Q: How can a nanobody cover a patch where leucine, isoleucine and valine lie among charged side chains and loops with exposed backbone? It has to bury the hydrophobic surface without leaving polar groups short of partners. The target is a DUF2829 domain-containing protein from Staphylococcus.

Target sequence: MNIQDATKLATKHLVTMTRSEWDTSHKTEILPTNDEFLQCIVVGKNGNSITKYWEPSANDLLADDWIVKGQE

Starting nanobody: QVQLVESGGGLVQPGGSLRLSCAASGFTFSLGVMIWVRQAPGKGPEWIAIILKDGRTFRDDSTKGRFTISRDNAKNTLYLQMTSLKPEDTALYYCARLGSPYSGFSYRGPGTQVTVSS

A: All structures and changes in binding here are computed, with no measurement to confirm them. Numbering is sequential along each chain, with no antibody scheme, and mutations are always in the binder.

In the starting model, the binder's framework Trp47 lies against target Leu38, Ile41, Ser49, Lys52 and Tyr53, while its Glu46 and Asp60 form salt bridges to target Lys52. CDR2 covers the target strand carrying Ile41 and Val43, and CDR3 reaches target Thr11, Leu14 and Asp35. Each variant is compared with the parent sequence, meaning the best design so far.

Q: What do Lys53Phe, Thr57Val and Phe58Tyr do together in CDR2?

A: This variant is expected to be a weaker binder. In the parent sequence, Lys53 hydrogen-bonds to the backbone of target His13, Thr57 grazes target Gly47, and Phe58 rests on target Val43 and Gly47. Phenylalanine cannot supply lysine's hydrogen bond, which may matter, but the variant has no reliable modelled pose to show the cause.

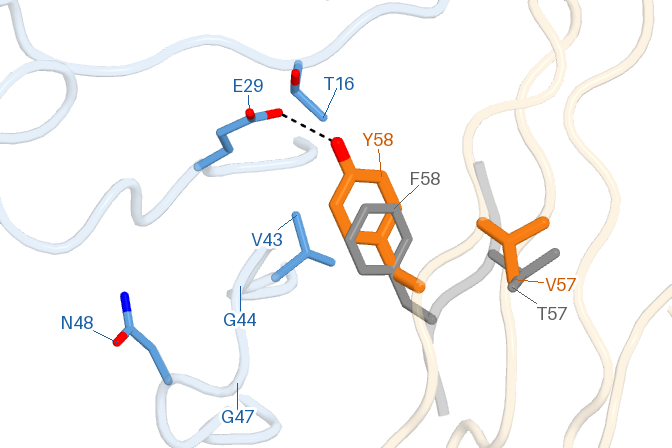
Phe58Tyr and Thr57Val near target Val43 and Gly47, with old side chains gray, new ones orange and target residues blue. These views use one predicted model apiece and draw its polar contacts as dashes; the description keeps to bonds found in a majority of the models.

Q: And Leu52Phe with Pro101Met?

A: It ranks about the same. In CDR2, Leu52 only brushes target Thr16 and Leu31, whereas phenylalanine settles against both and target Val15. In CDR3, methionine keeps the contact with target Thr11 and adds a backbone hydrogen bond to it. These extra contacts bring no clear predicted gain.

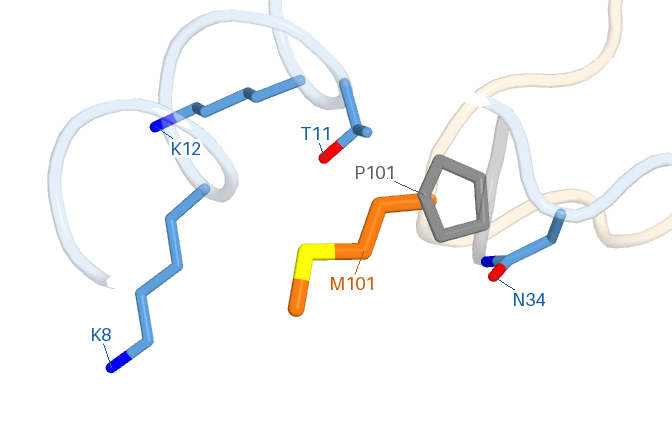
Pro101Met beside target Lys8, Thr11, Lys12 and Asn34.

Q: What about Phe105Gln and Ser106Asn in CDR3?

A: The predicted effect is neutral. Glutamine gives up a marginal contact with target Asp35, while asparagine hydrogen-bonds to that aspartate as serine does. Either small donor seems able to serve the carboxylate.

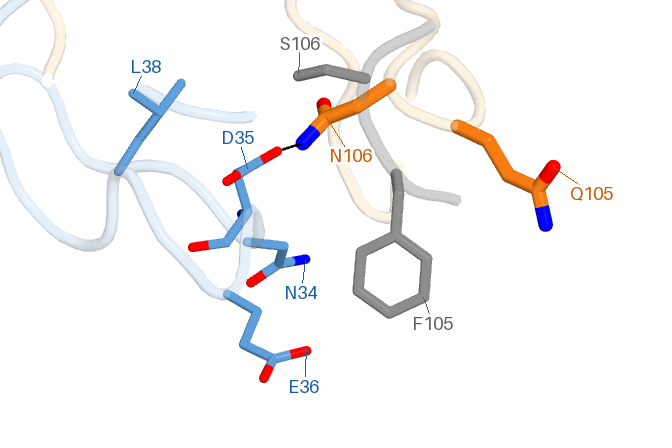
Ser106Asn and Phe105Gln near target Asn34, Asp35 and Glu36.

Q: How does Leu52Trp fare alone?

A: It is far less likely to bind, by the model. Leucine's light contact with target Thr16 and Leu31 gives way to a complex that cannot be placed with confidence. Since phenylalanine is tolerated here, the larger indole ring plausibly exceeds the available room.

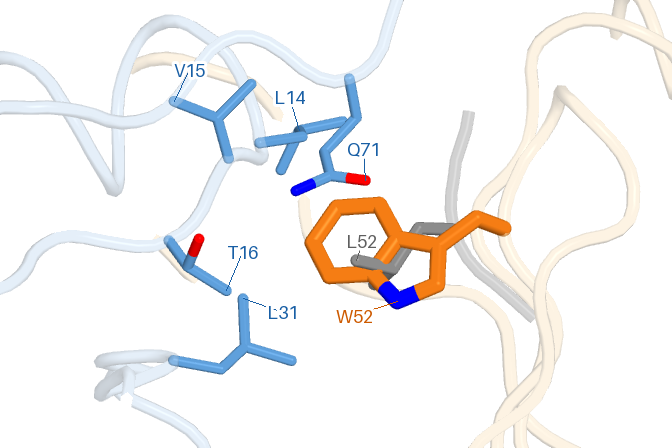
Leu52Trp among target Leu14, Val15, Thr16 and Leu31.

Q: What happens with Leu52Ile, Phe58Ser and Leu98Ile?

A: The ranking hardly moves, although the pose shifts. Ile52 remains a light contact, and Ser58 trades aromatic packing for a hydrogen bond to the backbone of target Val42. Binder residue 98 moves from target Leu14, Leu31 and Thr33 to target Leu38. The binder's Tyr102 gains contact with target Thr11, but both salt bridges to target Lys52 disappear, so gains and losses may cancel.

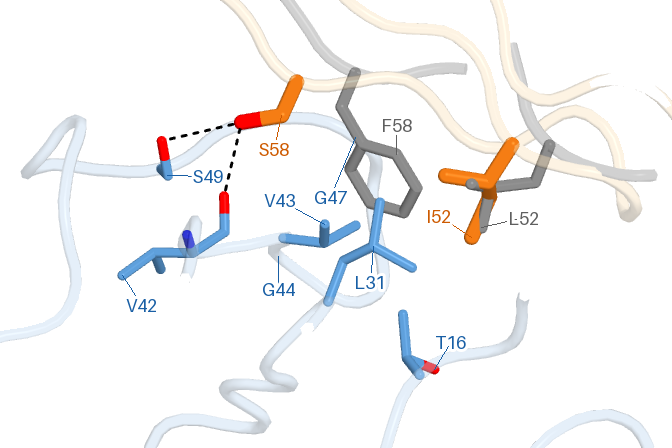
Phe58Ser and Leu52Ile near target Thr16, Leu31, Val42 and Val43.

Q: And Val33Lys, Ile35Pro and Phe58Leu?

A: The predicted effect is strongly negative. In the parent sequence, CDR1's Val33 sits on target Leu14, Ile35 just reaches target Leu38, and Phe58 covers target Val43. No dependable pose emerges for the variant. A charge against leucine could be costly, as could a proline that disturbs the nanobody's strand, but neither is tested alone.

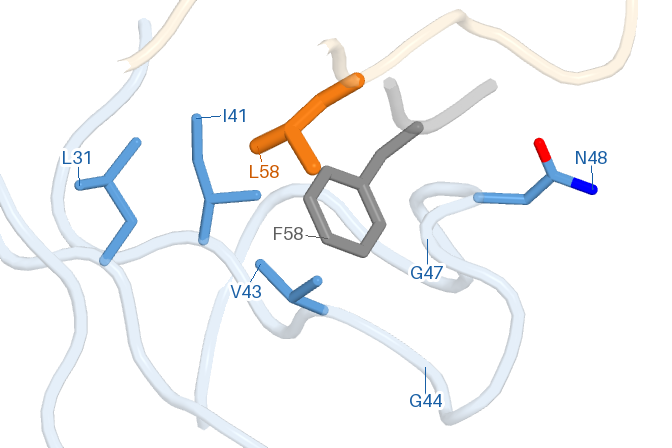
Phe58Leu near target Ile41, Val43 and Gly47.

Q: What does Thr57Ile do?

A: Predicted binding is essentially unchanged. Threonine's faint contact with target Gly47 is lost, and isoleucine finds no lasting partner, suggesting a peripheral position. Elsewhere, binder Ile50 reaches target Leu31 and binder Arg56 hydrogen-bonds to target Thr16, without evident benefit.

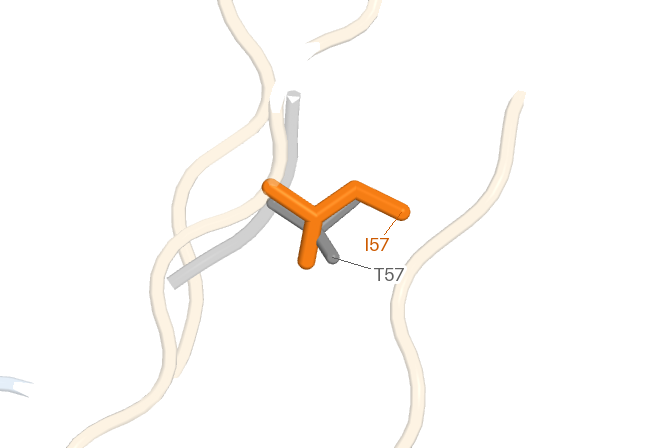
Thr57Ile, with no target residue close enough to draw.

Q: What about Asp54Ser, also in CDR2?

A: It ranks level with the parent sequence. Aspartate only skims target Gly70, and serine holds no steady contact, so little seems at stake. Nearby, binder Ile50 picks up target Leu31 as binder Leu98 releases it, and Phe58 gains target Thr16.

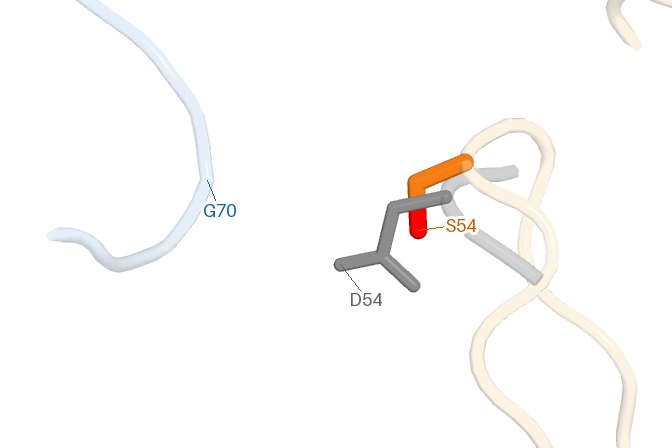
Asp54Ser beside target Gly70.

Q: How do Phe58Tyr, Arg59Leu and Leu98Trp fare?

A: They give a poorer predicted binder, whose pose is uncertain. In the parent sequence, Phe58 lies on target Val43, Arg59 pairs its backbone with target Gly47 and Ser49, and Leu98 fits among target Leu14, Leu31 and Thr33. Tryptophan might crowd that hydrophobic patch, though either CDR2 mutation could also contribute.

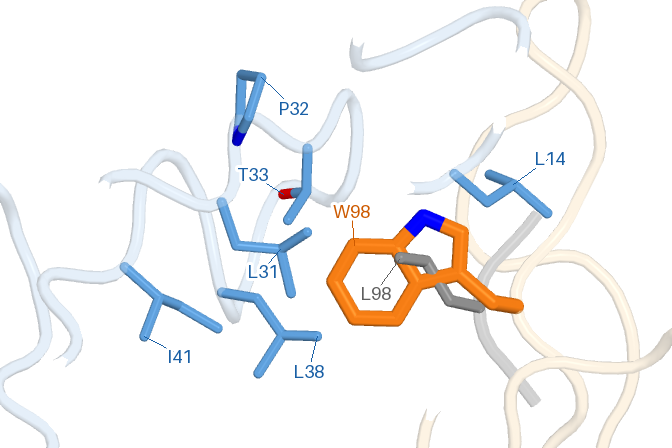
Leu98Trp among target Leu14, Leu31, Thr33 and Leu38.

Q: What if Asp54Lys reverses the charge at that position?

A: The variant is about as likely to bind, by the model. Lysine reaches target Glu72, replacing the slight contact with target Gly70, and neighbouring contacts shift as they do with serine. Acidic, neutral and basic residues rank alike, so charge here appears unimportant.

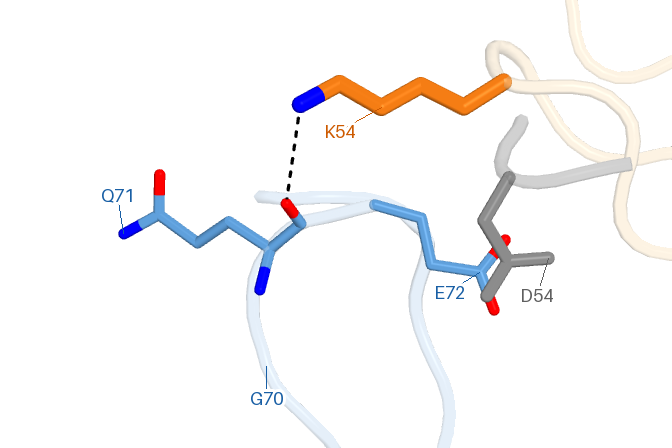
Asp54Lys beside target Gly70, Gln71 and Glu72.

Q: And Ile35Phe with Pro101Ile?

A: This variant is expected to be a stronger binder and becomes the parent sequence. Where Ile35 scarcely reaches target Leu38, phenylalanine lies against both target Leu38 and Asp35. Ile101 keeps proline's contact with target Thr11. The ring may fill spare space, though the two mutations are not separated. The predicted gain comes despite losing Trp47's backbone hydrogen bond and Asp60's salt bridge to target Lys52.

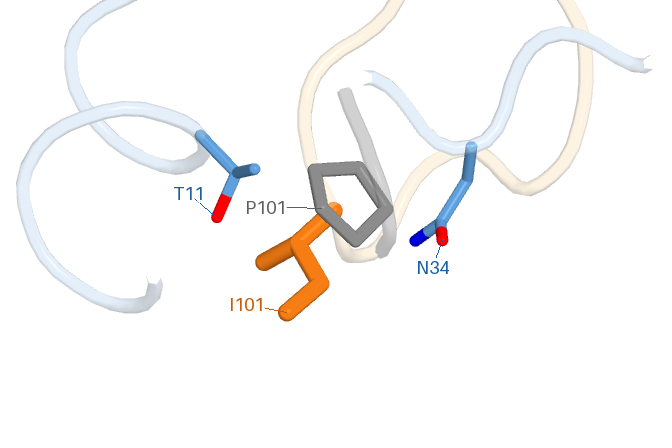
Pro101Ile beside target Thr11 and Asn34.

Q: What follows from Lys53Val, Arg56Ser and Leu98Met?

A: The variant ranks lower. Valine loses lysine's hydrogen bond to target His13 and its packing against target Leu14. Serine exchanges arginine's salt bridge with target Glu29 for a hydrogen bond to target Lys69. Methionine retains the contacts with target Leu14 and Thr33, so shortening the two basic CDR2 side chains is the likelier cause.

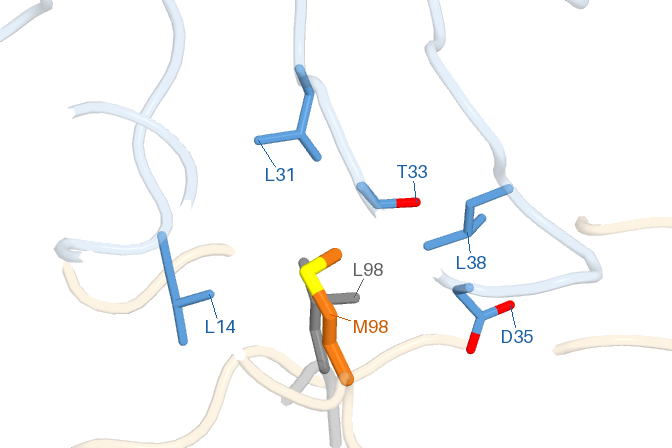
Leu98Met among target Leu14, Leu31 and Thr33.

Q: What about Ile50Val, Phe58Val and Arg59Asn?

A: Together they make a better predicted binder, and all three carry forward. Val50 keeps target Ile41 but releases target Leu38. Val58 keeps target Val43 while dropping phenylalanine's contacts with target Asn48, Ser49 and Thr51. Asn59 loses the backbone bonds to target Ser49 and Thr51.

Meanwhile, binder Val33 gains target Leu14, Leu52 gains target Leu31, and Trp47 hydrogen-bonds to target Tyr53. Smaller side chains over the target strand may let the surrounding surface seat better.

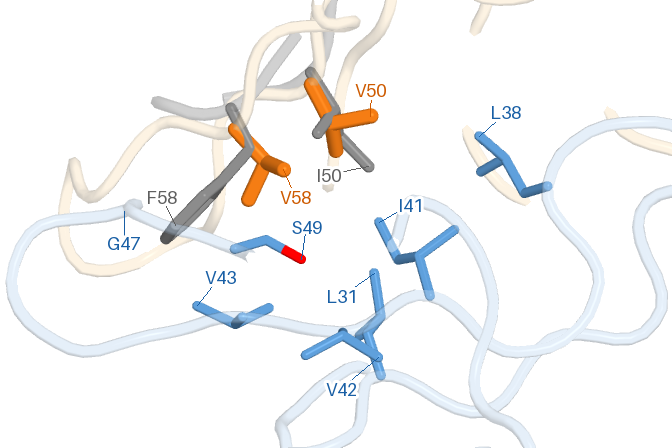
Phe58Val and Ile50Val near target Leu38, Ile41 and Val43.

Q: How does Val50Phe with Gly104Ser compare?

A: Its predicted effect is negative. Phe50 adds target Leu31 to valine's contact with target Ile41, and Ser104 brushes target Asn34 where glycine has no steady partner. However, binder Leu52 loses target Leu31, Phe35 loses target Asp35, and Trp47 loses its bond to target Tyr53. The added ring may be displacing its neighbours.

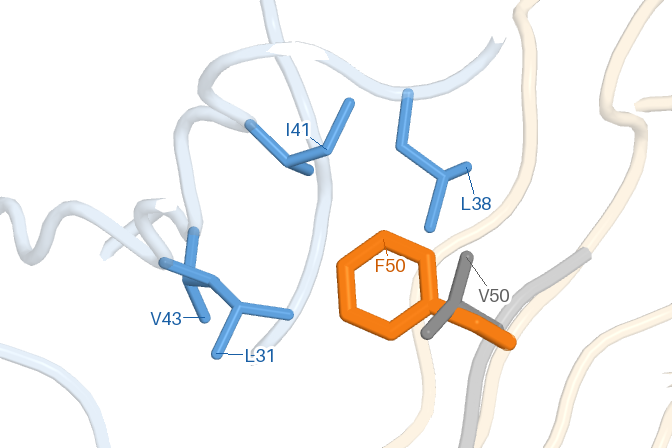
Val50Phe among target Leu31, Leu38, Ile41 and Val43.

Q: And Val58Phe with Gly99Tyr?

A: By the model, this variant is less likely to bind. Phe58 extends from target Val43 to Gly44, while Tyr99, like glycine, hardly meets target Leu14. Binder Glu46 regains its salt bridge to target Lys52, among other gains, but Val50 loses target Ile41, Phe35 loses target Asp35, and Trp47's bond to target Tyr53 breaks. Extra bulk at either mutated position could be unsettling the fit.

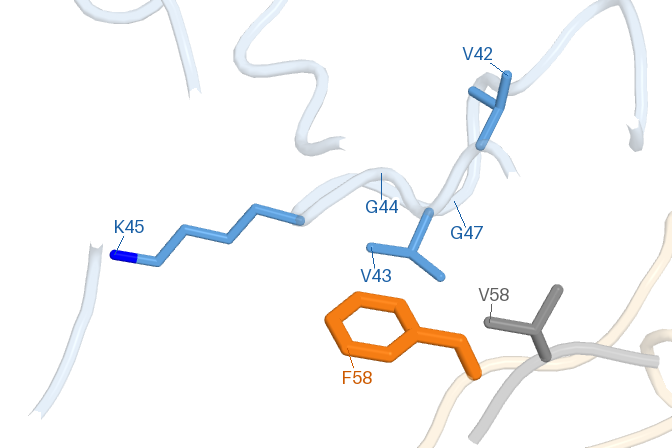
Val58Phe beside target Val43, Gly44 and Gly47.

Q: What does Asn59Arg do alone?

A: It ranks higher and is kept. Asparagine has no stable contact, whereas arginine pairs its backbone with target Gly47 and Ser49 and also hydrogen-bonds to target Asn48. Binder Glu46 regains target Lys52, though Trp47 loses its bond to target Tyr53. Arginine may help align the two backbones. This also suggests that the earlier gain involving Arg59Asn comes from one or both valines.

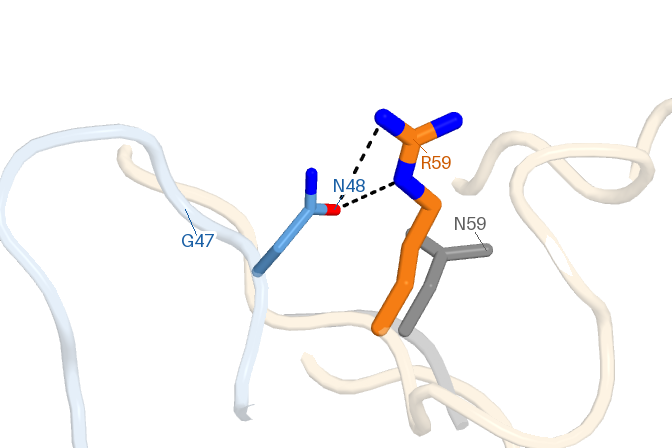
Asn59Arg beside target Gly47 and Asn48.

Q: Which design is best overall?

A: That last variant, which differs from the start by Ile35Phe, Ile50Val, Phe58Val and Pro101Ile. It is expected to be a much stronger binder than the start, and its interface is modelled with moderate confidence.

Final sequence: QVQLVESGGGLVQPGGSLRLSCAASGFTFSLGVMFWVRQAPGKGPEWIAVILKDGRTVRDDSTKGRFTISRDNAKNTLYLQMTSLKPEDTALYYCARLGSIYSGFSYRGPGTQVTVSS

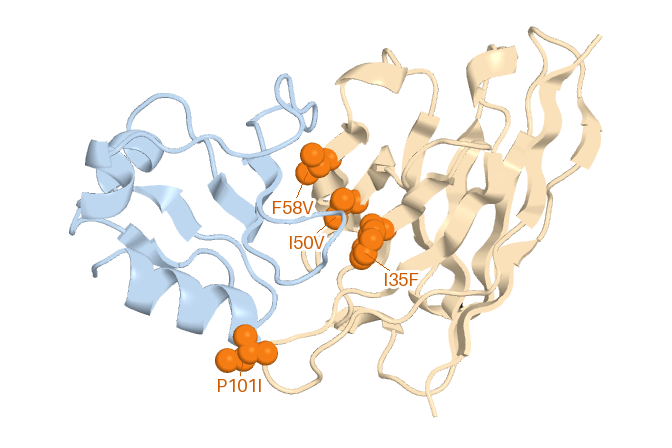
The final complex, with the target pale blue, the binder pale orange and side chains that differ from the start as orange spheres.

Q: So what does this target want from a binder?

A: The predictions favor a hydrophobic centre with carefully sized side chains. The binder's aromatic Phe35 and Trp47 cover target Leu38, while compact valines at 50 and 58 meet target Ile41 and Val43. Binder Val33 and Leu98 cover target Leu14, and Ile101 lies on target Thr11 and Lys12. The retained mutations arrive in groups, so their individual shares are uncertain.

Around that centre, the predictions favor long basic residues: Lys53 for the backbone of target His13, Arg56 for target Glu29 and, on the most direct evidence, Arg59 along target Gly47 to Ser49. Acidic Glu46 and Asp60 pair with target Lys52, and a small donor at 106 serves target Asp35.

Binder positions 54 and 57 appear tolerant. The predictions argue clearly against tryptophan at 52 and, more tentatively, against aromatic bulk at 50, 58 or 98, charge at 33 and proline at 35.